User: The target is a DUF1508 domain-containing protein from Gammaproteobacteria.

Target sequence: MSNGKFEIYKGNDNQYWFRLKAVNGENIGKSEGYVAKQSAENGIESVRKNSQSLNNFTIKQSDRDNQWYFNLKSADNGQVILTGSEGYASKQGAEIGIESVKTNAPNAPVDDLT

Starting binder: QQQQEDDDRRERAQRLMRLMLESLSSLRPALLEAARNGGGNDKAARRYMREFRRVLAFFLELRQRQQ

Predicted structure:
């Protein structure tokens, strides 16, 4: 019945991060750190916008753990604005993660944990 | 215009169903291989089970939105 949610939080590095959660509470994607909270908020809005085009996603297999991760880039500047929170065991799993972002990001409310 | 939007929705649903089936199919051989090799790679088995749950959870979420 509800959408997932974005959470803004302050990380161990004293920077602001956001993550997107599915309806069942599972983490779908995470940002990198932002110095300013407003930048993290702008990043969330960028995710809502850019997640609606598959052209903005890429999938890579990490050499570190051999798992598959998706990245979402801003069409405006090419910067990665969301990465899969955890790796997937297969490329198809990462594609499911992309579809979960597309489904949840447009209307997910923001929960400010800061 | 409404026929186009209905067709687009149906096409996405079909694509997602195929993707779910392919994802689950790719997990079965990896789980069997991990089990056959004995507990030598418990991490691999846990990763595949977690991915199975993640895929299933997403499709349950989609089903719930349709109600």
């Amino acid at each position: 019945m509800s959408n997932g949610k974005f959470e803004i939080y302050k990380g161990n590095d004293n920077q602001y991060w956001f993550r997107l959660k599915a309806v069942n509470g599972e983490n779908i994607g995470k940002s990198e750190g932002y110095v300013a909270k407003q930048s993290a908020e702008n990043g969330i809005e960028s995710v809502r916008k850019n997640s609606q085009s598959l052209n903005n996603f890429t999938i890579k297999q990490s050499d570190r753990d051999n798992q598959w991760y998706f990245n979402l880039k801003s069409a405006d500047n090419g910067q990665v604005i969301l990465t899969g929170s955890e790796g997937y065991a297969s490329k198809q799993g990462a594609e499911i993660g992309i579809e979960s972002v597309k489904t949840n990001a447009p209307n997910a409310p923001v929960d400010d944990l800061t | 215009q409404q026929q186009q939007e209905d067709d687009d929705r149906r096409e996405r649903a079909q694509r997602l169903m195929r993707l779910m089936l392919e994802s689950l199919s790719s997990l079965r051989p990896a789980l069997l291989e991990a089990a056959r090799n004995g507990g030598g790679n418990d991490k691999a088995a846990r990763r595949y089970m977690r991915e199975f749950r993640r895929v299933l959870a997403f499709f349950l979420e989609l089903r719930q939105r349709q109600q």

Advisor: Every structure and every effect on binding here is a computational prediction, not a measurement.

User: I'm curious whether changing the binder by E22Q+R47H+R50Q leaves the target bound more firmly than the starting baseline does.

Advisor: No, it is predicted to bind about as firmly. The changes remove a negative charge from the binder's first helix and two arginines from its second. Neither version has a reliable placement on the target, so there are no contacts to compare. The start remains the baseline.

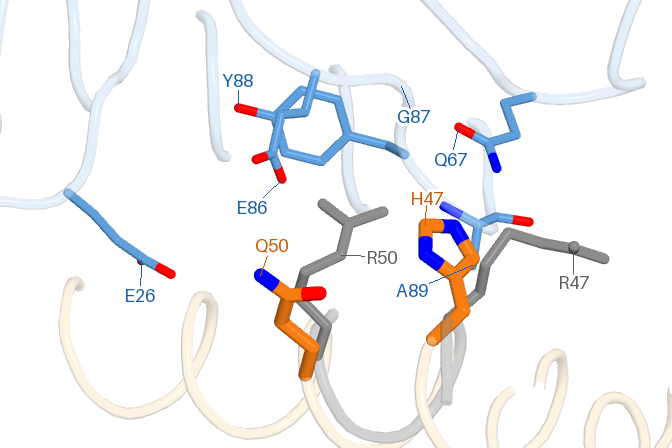
R47H and R50Q near target E26, Q67 and E86, with old side chains gray, new ones orange and target residues blue. Here and below, any dashes link polar atoms that lie close in one sampled model; only those that persist from model to model count as bonds in the text.

User: Tag the D8A design as better, worse or a tie.

Advisor: A predicted tie. Alanine replaces an acidic side chain early in the first helix. It generally suits helices, but the binder's placement stays uncertain and the change is not kept.

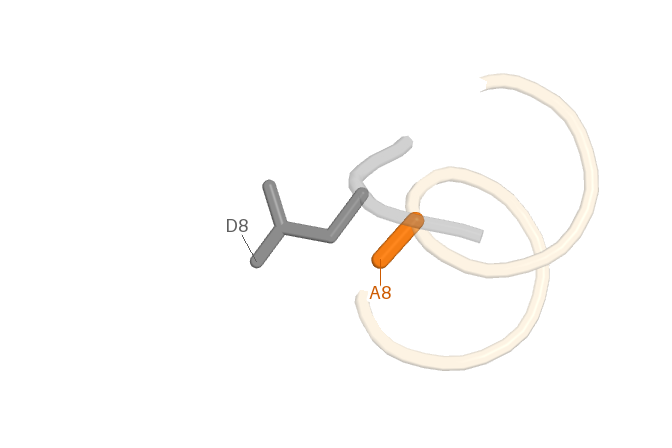
D8A, with no target residue close enough to draw.

User: Would you expect L16E+S23T+E51D to loosen the binder's hold?

Advisor: Yes, the predicted hold loosens. The first helix trades a hydrophobic leucine for an acid and a serine for threonine, while an acid on the second gets shorter. Without a trustworthy binding mode for either version, contacts cannot explain the loss. The baseline stays.

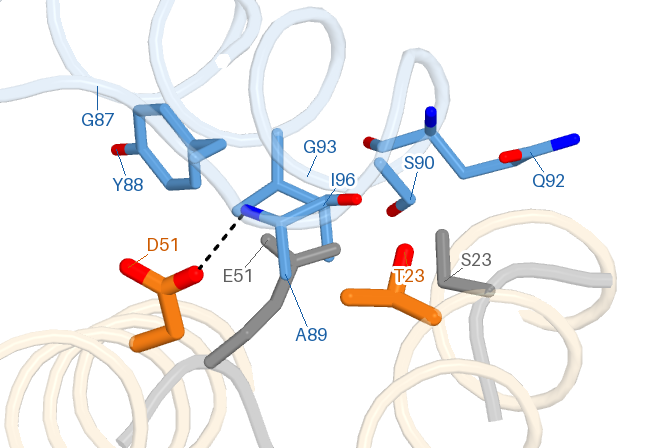
E51D and S23T near target Y88, A89, S90 and Q92.

User: Does F58V+E61Q leave the target bound more firmly than the baseline does?

Advisor: Yes, far more firmly in the prediction, and the binder now takes a definite position. On its second helix, V58 rests against target I96 and S100. Binder Q61 lies against target V23 and hydrogen bonds to target N104 and the backbone of S2.

Valine may fit where phenylalanine is too bulky, and glutamine can donate hydrogen bonds that glutamate cannot. The changes come together, so neither gets sole credit. This design becomes the baseline.

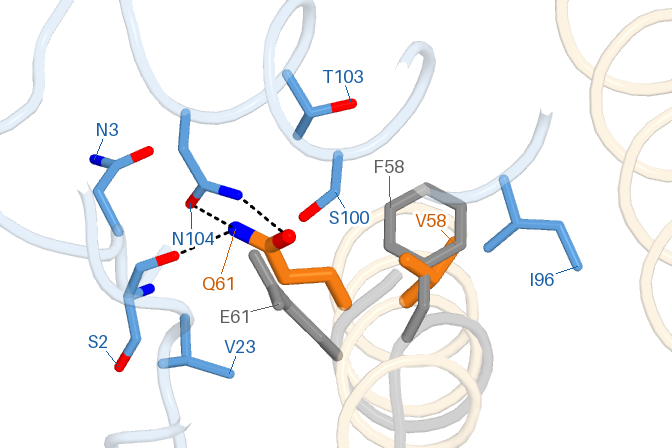
F58V+E61Q near target S2, V23, I96, S100 and N104.

User: Better, worse or a tie for E22S+A57R?

Advisor: Far worse, as modelled. In the baseline, binder E22 leans on target Q92, while binder A57 just grazes target A22, V23 and N24. After the changes, the binder has no dependable placement. Arginine may crowd that edge of the interface, though shortening residue 22 could also matter. Both changes are dropped.

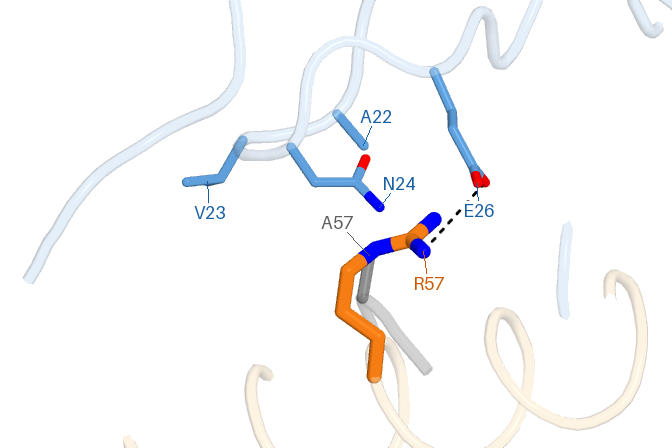
A57R near target A22, V23, N24 and E26.

User: Would Q64R loosen the hold?

Advisor: No, the computed hold is about unchanged. Near the end of the second helix, binder Q64 only brushes target M1 and S2, whereas arginine settles against M1. Contact with the very tip of the target chain seems to add little, and the baseline keeps Q64.

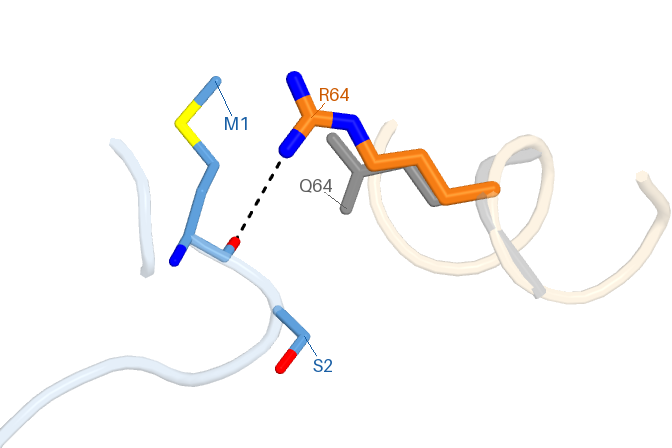
Q64R beside target M1 and S2.

User: I'd like to know whether S23E makes for firmer binding.

Advisor: Yes, predicted binding is firmer. On the binder's first helix, S23 touches target Q92. The longer glutamate hydrogen bonds to target S90 and lies along G93 and I96, so its reach plausibly supplies both a polar anchor and packing surface.

Elsewhere, binder Q61 gains contact with target T103. Binder R15 loses its salt bridge to target E99, and binder L19 and E22 lose contact with target E95 and Q92, respectively. S23E joins F58V+E61Q in the baseline.

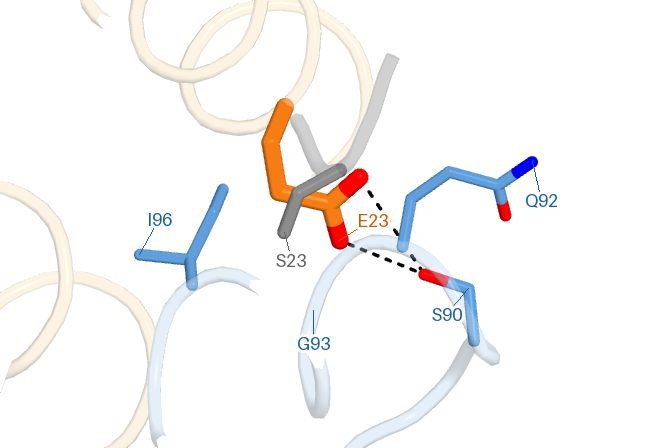
S23E near target S90, Q92, G93 and I96.

User: How would you tag E51Q+R65A: better, worse or a tie?

Advisor: Far worse, by prediction. Baseline E51 sits against target Y88 and hydrogen bonds to the backbone of A89. Binder R65 touches target M1 and hydrogen bonds to the backbone of T103. With both second-helix residues changed, the binding mode becomes uncertain. This design alone cannot apportion the blame, and it is set aside.

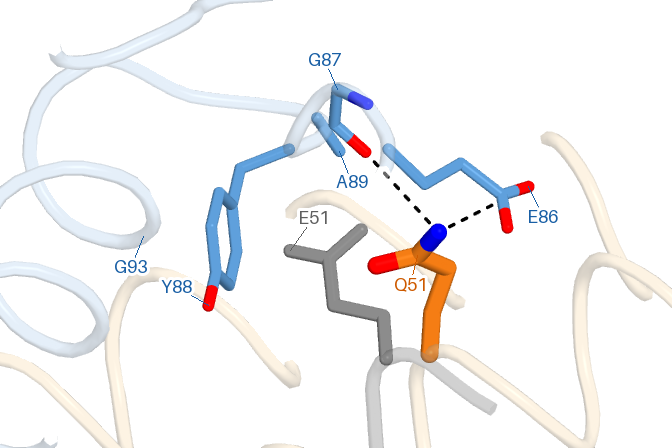
E51Q near target G87, Y88 and A89.

User: Do you expect L19R+E51Q+R54I to weaken the grip?

Advisor: Yes, the modelled grip weakens greatly. Binder R54 forms a salt bridge with target E86 and a hydrogen bond with Y88. Isoleucine loses both, though it still touches target E26 and Y88. Binder L19 gives up its packing against target Q92 and I96, leaving R19 with a backbone hydrogen bond to Q92, while binder Q51 preserves the contacts of E51.

Binder Y48 and R50 pick up contacts with target A89 and N27, respectively, and binder E23 leaves target G93. The lost polar bonds are a plausible cost, but are not isolated. The baseline stands.

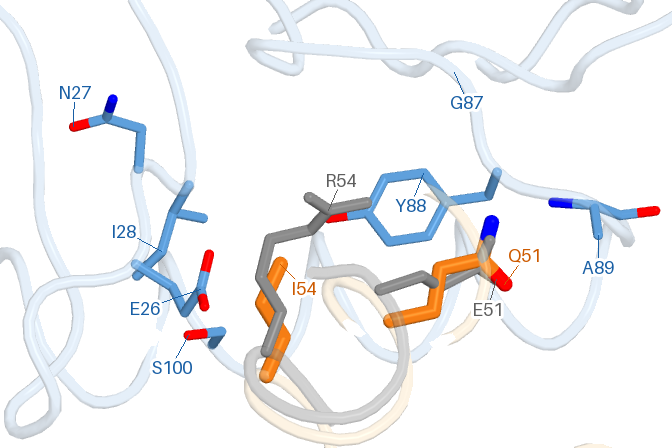
R54I and E51Q near target E26, Y88 and A89.

User: Is the target held more firmly with L19R+G39E+L60A?

Advisor: No, it is predicted to be held far less firmly, with no clear binding position. Binder G39, in the loop, and L60, on the second helix, have no consistent target contacts in the baseline, whereas L19 meets target Q92 and I96. Either lost packing or a disturbed binder fold could be responsible. Nothing carries forward.

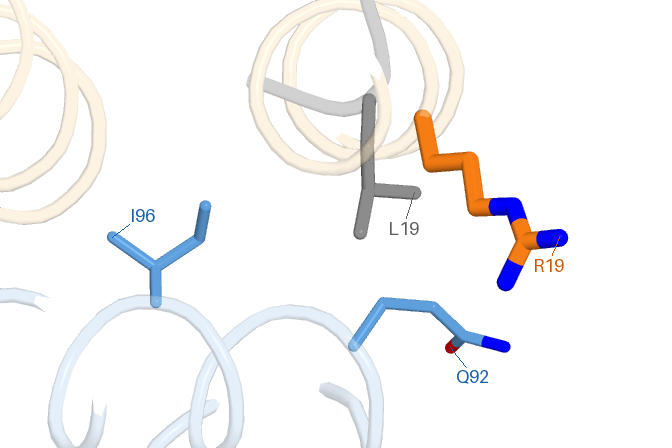
L19R near target Q92 and I96.

User: Tag M20V+R53Q+R54W as better, worse or a tie.

Advisor: The prediction is far worse. In the baseline, binder M20 covers target I96, binder R53 hydrogen bonds with target N24 and pairs with E26, and binder R54 pairs with target E86. The new design has no settled placement. Removing two positive charges from an acidic patch probably hurts, although the shorter valine or bulky tryptophan may contribute. The baseline is unchanged.

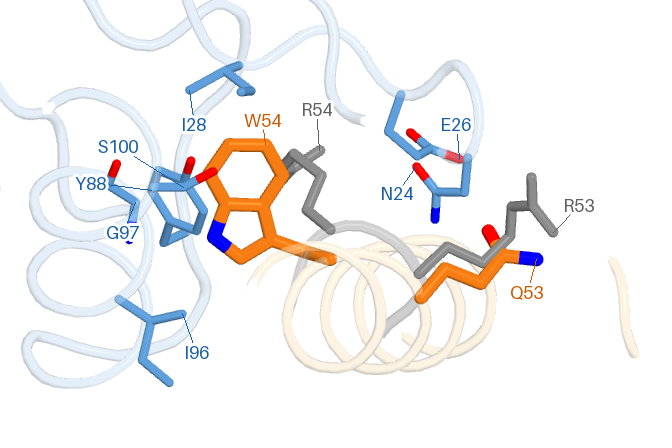
R54W and R53Q near target N24, E26 and Y88.

User: Would you expect E51I+R54I+R65A to loosen the hold?

Advisor: Yes, the expected hold is much looser. Binder I51 still touches target Y88 and binder I54 still touches target E26, but these hydrocarbon side chains cannot make the old hydrogen bonds or salt bridge. Binder A65 has no lasting contact.

On the first helix, R12, L16 and L19 gain contacts with target T103, I96 and E95, respectively. Meanwhile binder M20 and E23 leave target I96, and binder Q61 leaves target V23. Hydrophobic contact seems a poor substitute for the polar network, and the design is dropped.

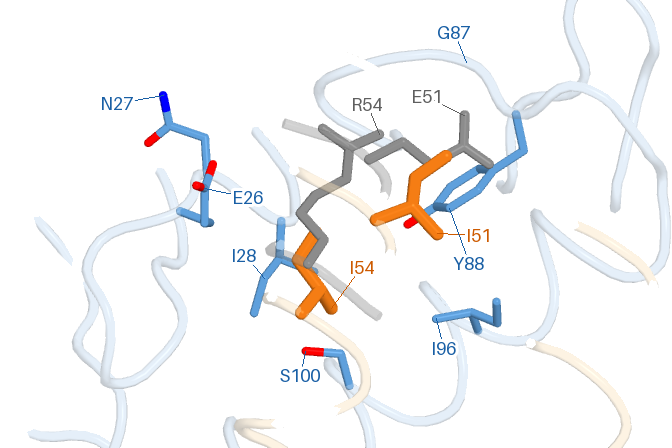
R54I and E51I near target E26, G87 and Y88.

User: I wonder whether L19R+E51Q binds more firmly than the baseline.

Advisor: No, far less firmly, as computed. The binder can no longer be placed reliably, whereas baseline L19 meets target Q92 and I96, and baseline E51 meets target Y88 and A89. Either change could be at fault on this evidence, and neither is kept.

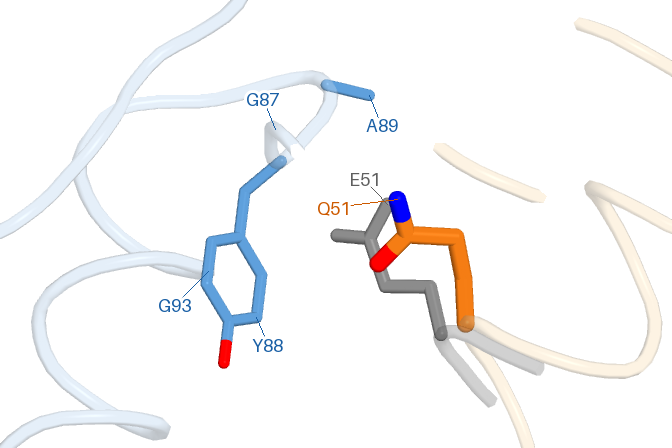
E51Q near target G87, Y88, A89 and G93.

User: Which tag fits Y48L+E51Q: better, worse or a tie?

Advisor: A tie in the prediction. Binder residue 48 only skims target A89 as either tyrosine or leucine. Binder Q51 retains the contact with target Y88 and the hydrogen bond to the backbone of A89. Binder E23 gains a hydrogen bond to target Q92, while binder R47 loses its bonds to target Q67 and G87.

Position 51 apparently can do without a charge here, which casts suspicion on the changes previously paired with E51Q, including R65A. The baseline stays.

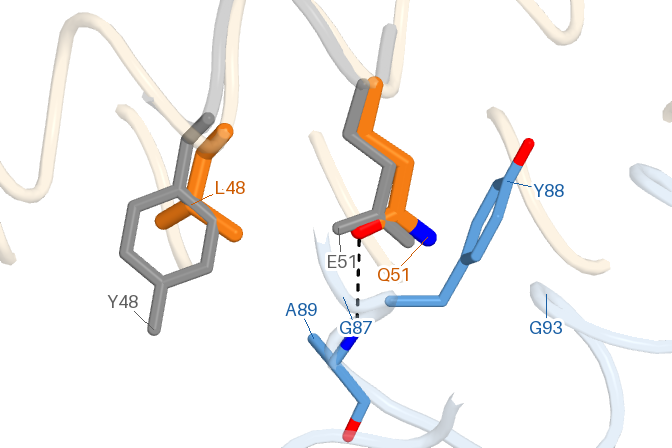
Y48L+E51Q near target G87, Y88 and A89.

User: Does Q2N loosen the binder's hold?

Advisor: Yes, it is predicted to loosen. This position lies at the start of the binder's first helix, and neither glutamine nor the shorter asparagine keeps in touch with the target. The contacts do not explain the result, and Q2 is retained.

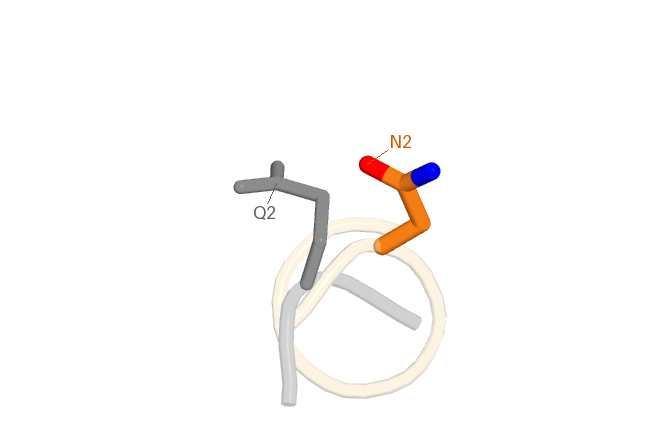
Q2N with the old binder laid onto the new pose and no target residue near enough to draw.

User: Could you tell me whether R47E+E51M gives firmer binding?

Advisor: It does not: modelled binding is far weaker, and the placement becomes doubtful. Baseline R47 hydrogen bonds to target Q67 and the backbone of G87. Glutamate cannot donate such bonds and may be repelled by target E86. Methionine at binder position 51 is also a poor partner for the backbone of target A89. Both are possible causes, and the pair is discarded.

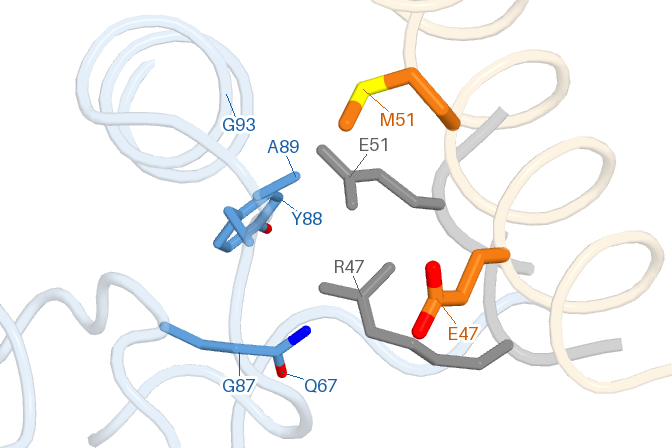
R47E+E51M near target Q67, G87, Y88 and A89.

User: Tag L19R on its own: better, worse or a tie.

Advisor: Far worse, according to the prediction. Binder L19 nestles against target Q92 and I96, and arginine alone is enough to leave the complex without a well-defined arrangement. In this baseline, it apparently fails to make up for the leucine's packing, so the design is not adopted.

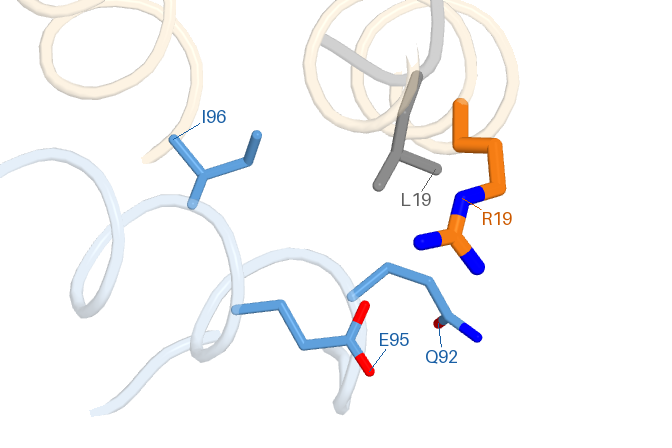
L19R near target Q92, E95 and I96.

User: Would you expect L19R+Q64A+Q66L to loosen the hold?

Advisor: No, the predicted hold tightens. Binder R19 trades the leucine's packing against target Q92 and I96 for a salt bridge with target E95. At the end of the binder's second helix, Q64 and Q66 have no consistent contacts, and afterward A64 merely grazes target M1 while L66 still has none.

Pairing opposite charges makes chemical sense, but L19R alone does badly, so its effect depends on one or both companions. The contacts do not show why. All three changes enter the baseline.

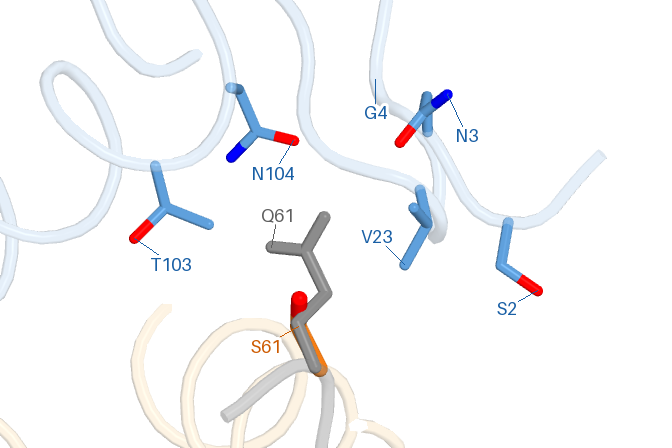
L19R beside target Q92, E95 and I96.

User: Before that baseline is settled, I should ask about L16N+V55I+Q61S.

Advisor: That design belongs before L19R+Q64A+Q66L, against the S23E+F58V+E61Q baseline, and its predicted hold is much looser, with no reliable placement. Binder L16 and V55 otherwise rest on target E99 and I96, and binder Q61 hydrogen bonds to target S2 and N104. Serine may be too short for those bonds, but no change is isolated and none is kept.

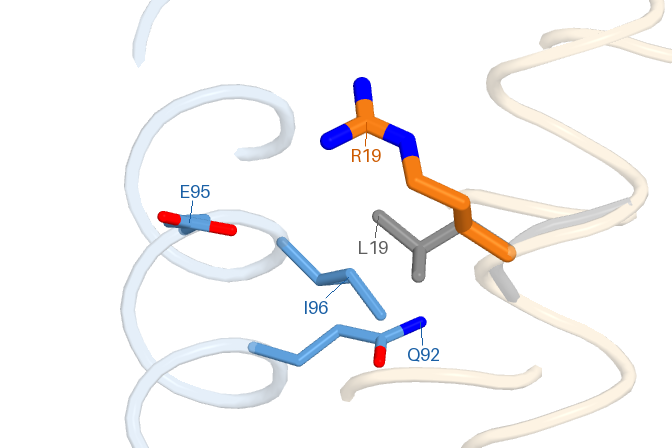
L19R, from the L19R+Q64A+Q66L design, near target Q92, E95 and I96.

User: Which design is best overall, and what does this target want from a binder?

Advisor: The best carries L19R+S23E+F58V+E61Q+Q64A+Q66L and is predicted to bind far better than the start, with a well-defined interface.

Final binder: QQQQEDDDRRERAQRLMRRMLEELSSLRPALLEAARNGGGNDKAARRYMREFRRVLAVFLQLRARLQ

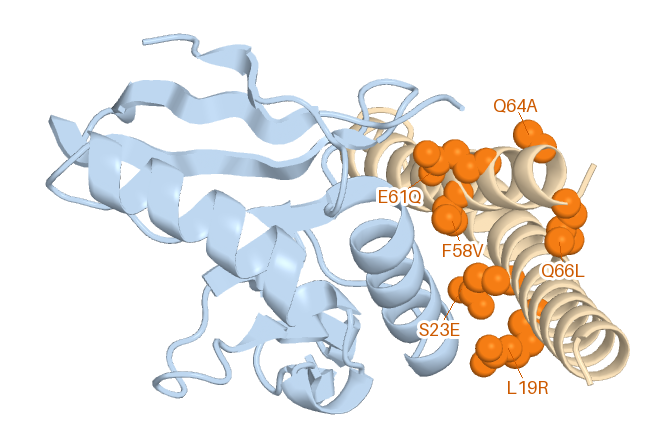
The final complex, with the target pale blue, the binder pale orange and side chains that differ from the start as orange spheres.

The predictions favor nonpolar packing along the target's helix, with binder M20 and V55 on target I96, a compact V58 on target S100 and L16 against target E99. Around these they favor polar side chains with reach: binder E23 for target S90, binder Q61 for target S2 and N104, and glutamate or possibly glutamine at binder position 51 for the backbone of target A89.

They also favor keeping binder R50, R53 and R54 opposite the target's acidic E26 and E86, flanked by binder R47 at target Q67 and G87 and binder R65 at target M1 and N3. Much of this evidence comes from grouped changes, so individual roles remain inferences.

The predictions argue against combinations that make binder positions 51 or 54 hydrophobic, reverse the charge at 47, enlarge 57, or shorten 61 or 65. Arginine at binder position 19 is favored only alongside Q64A+Q66L.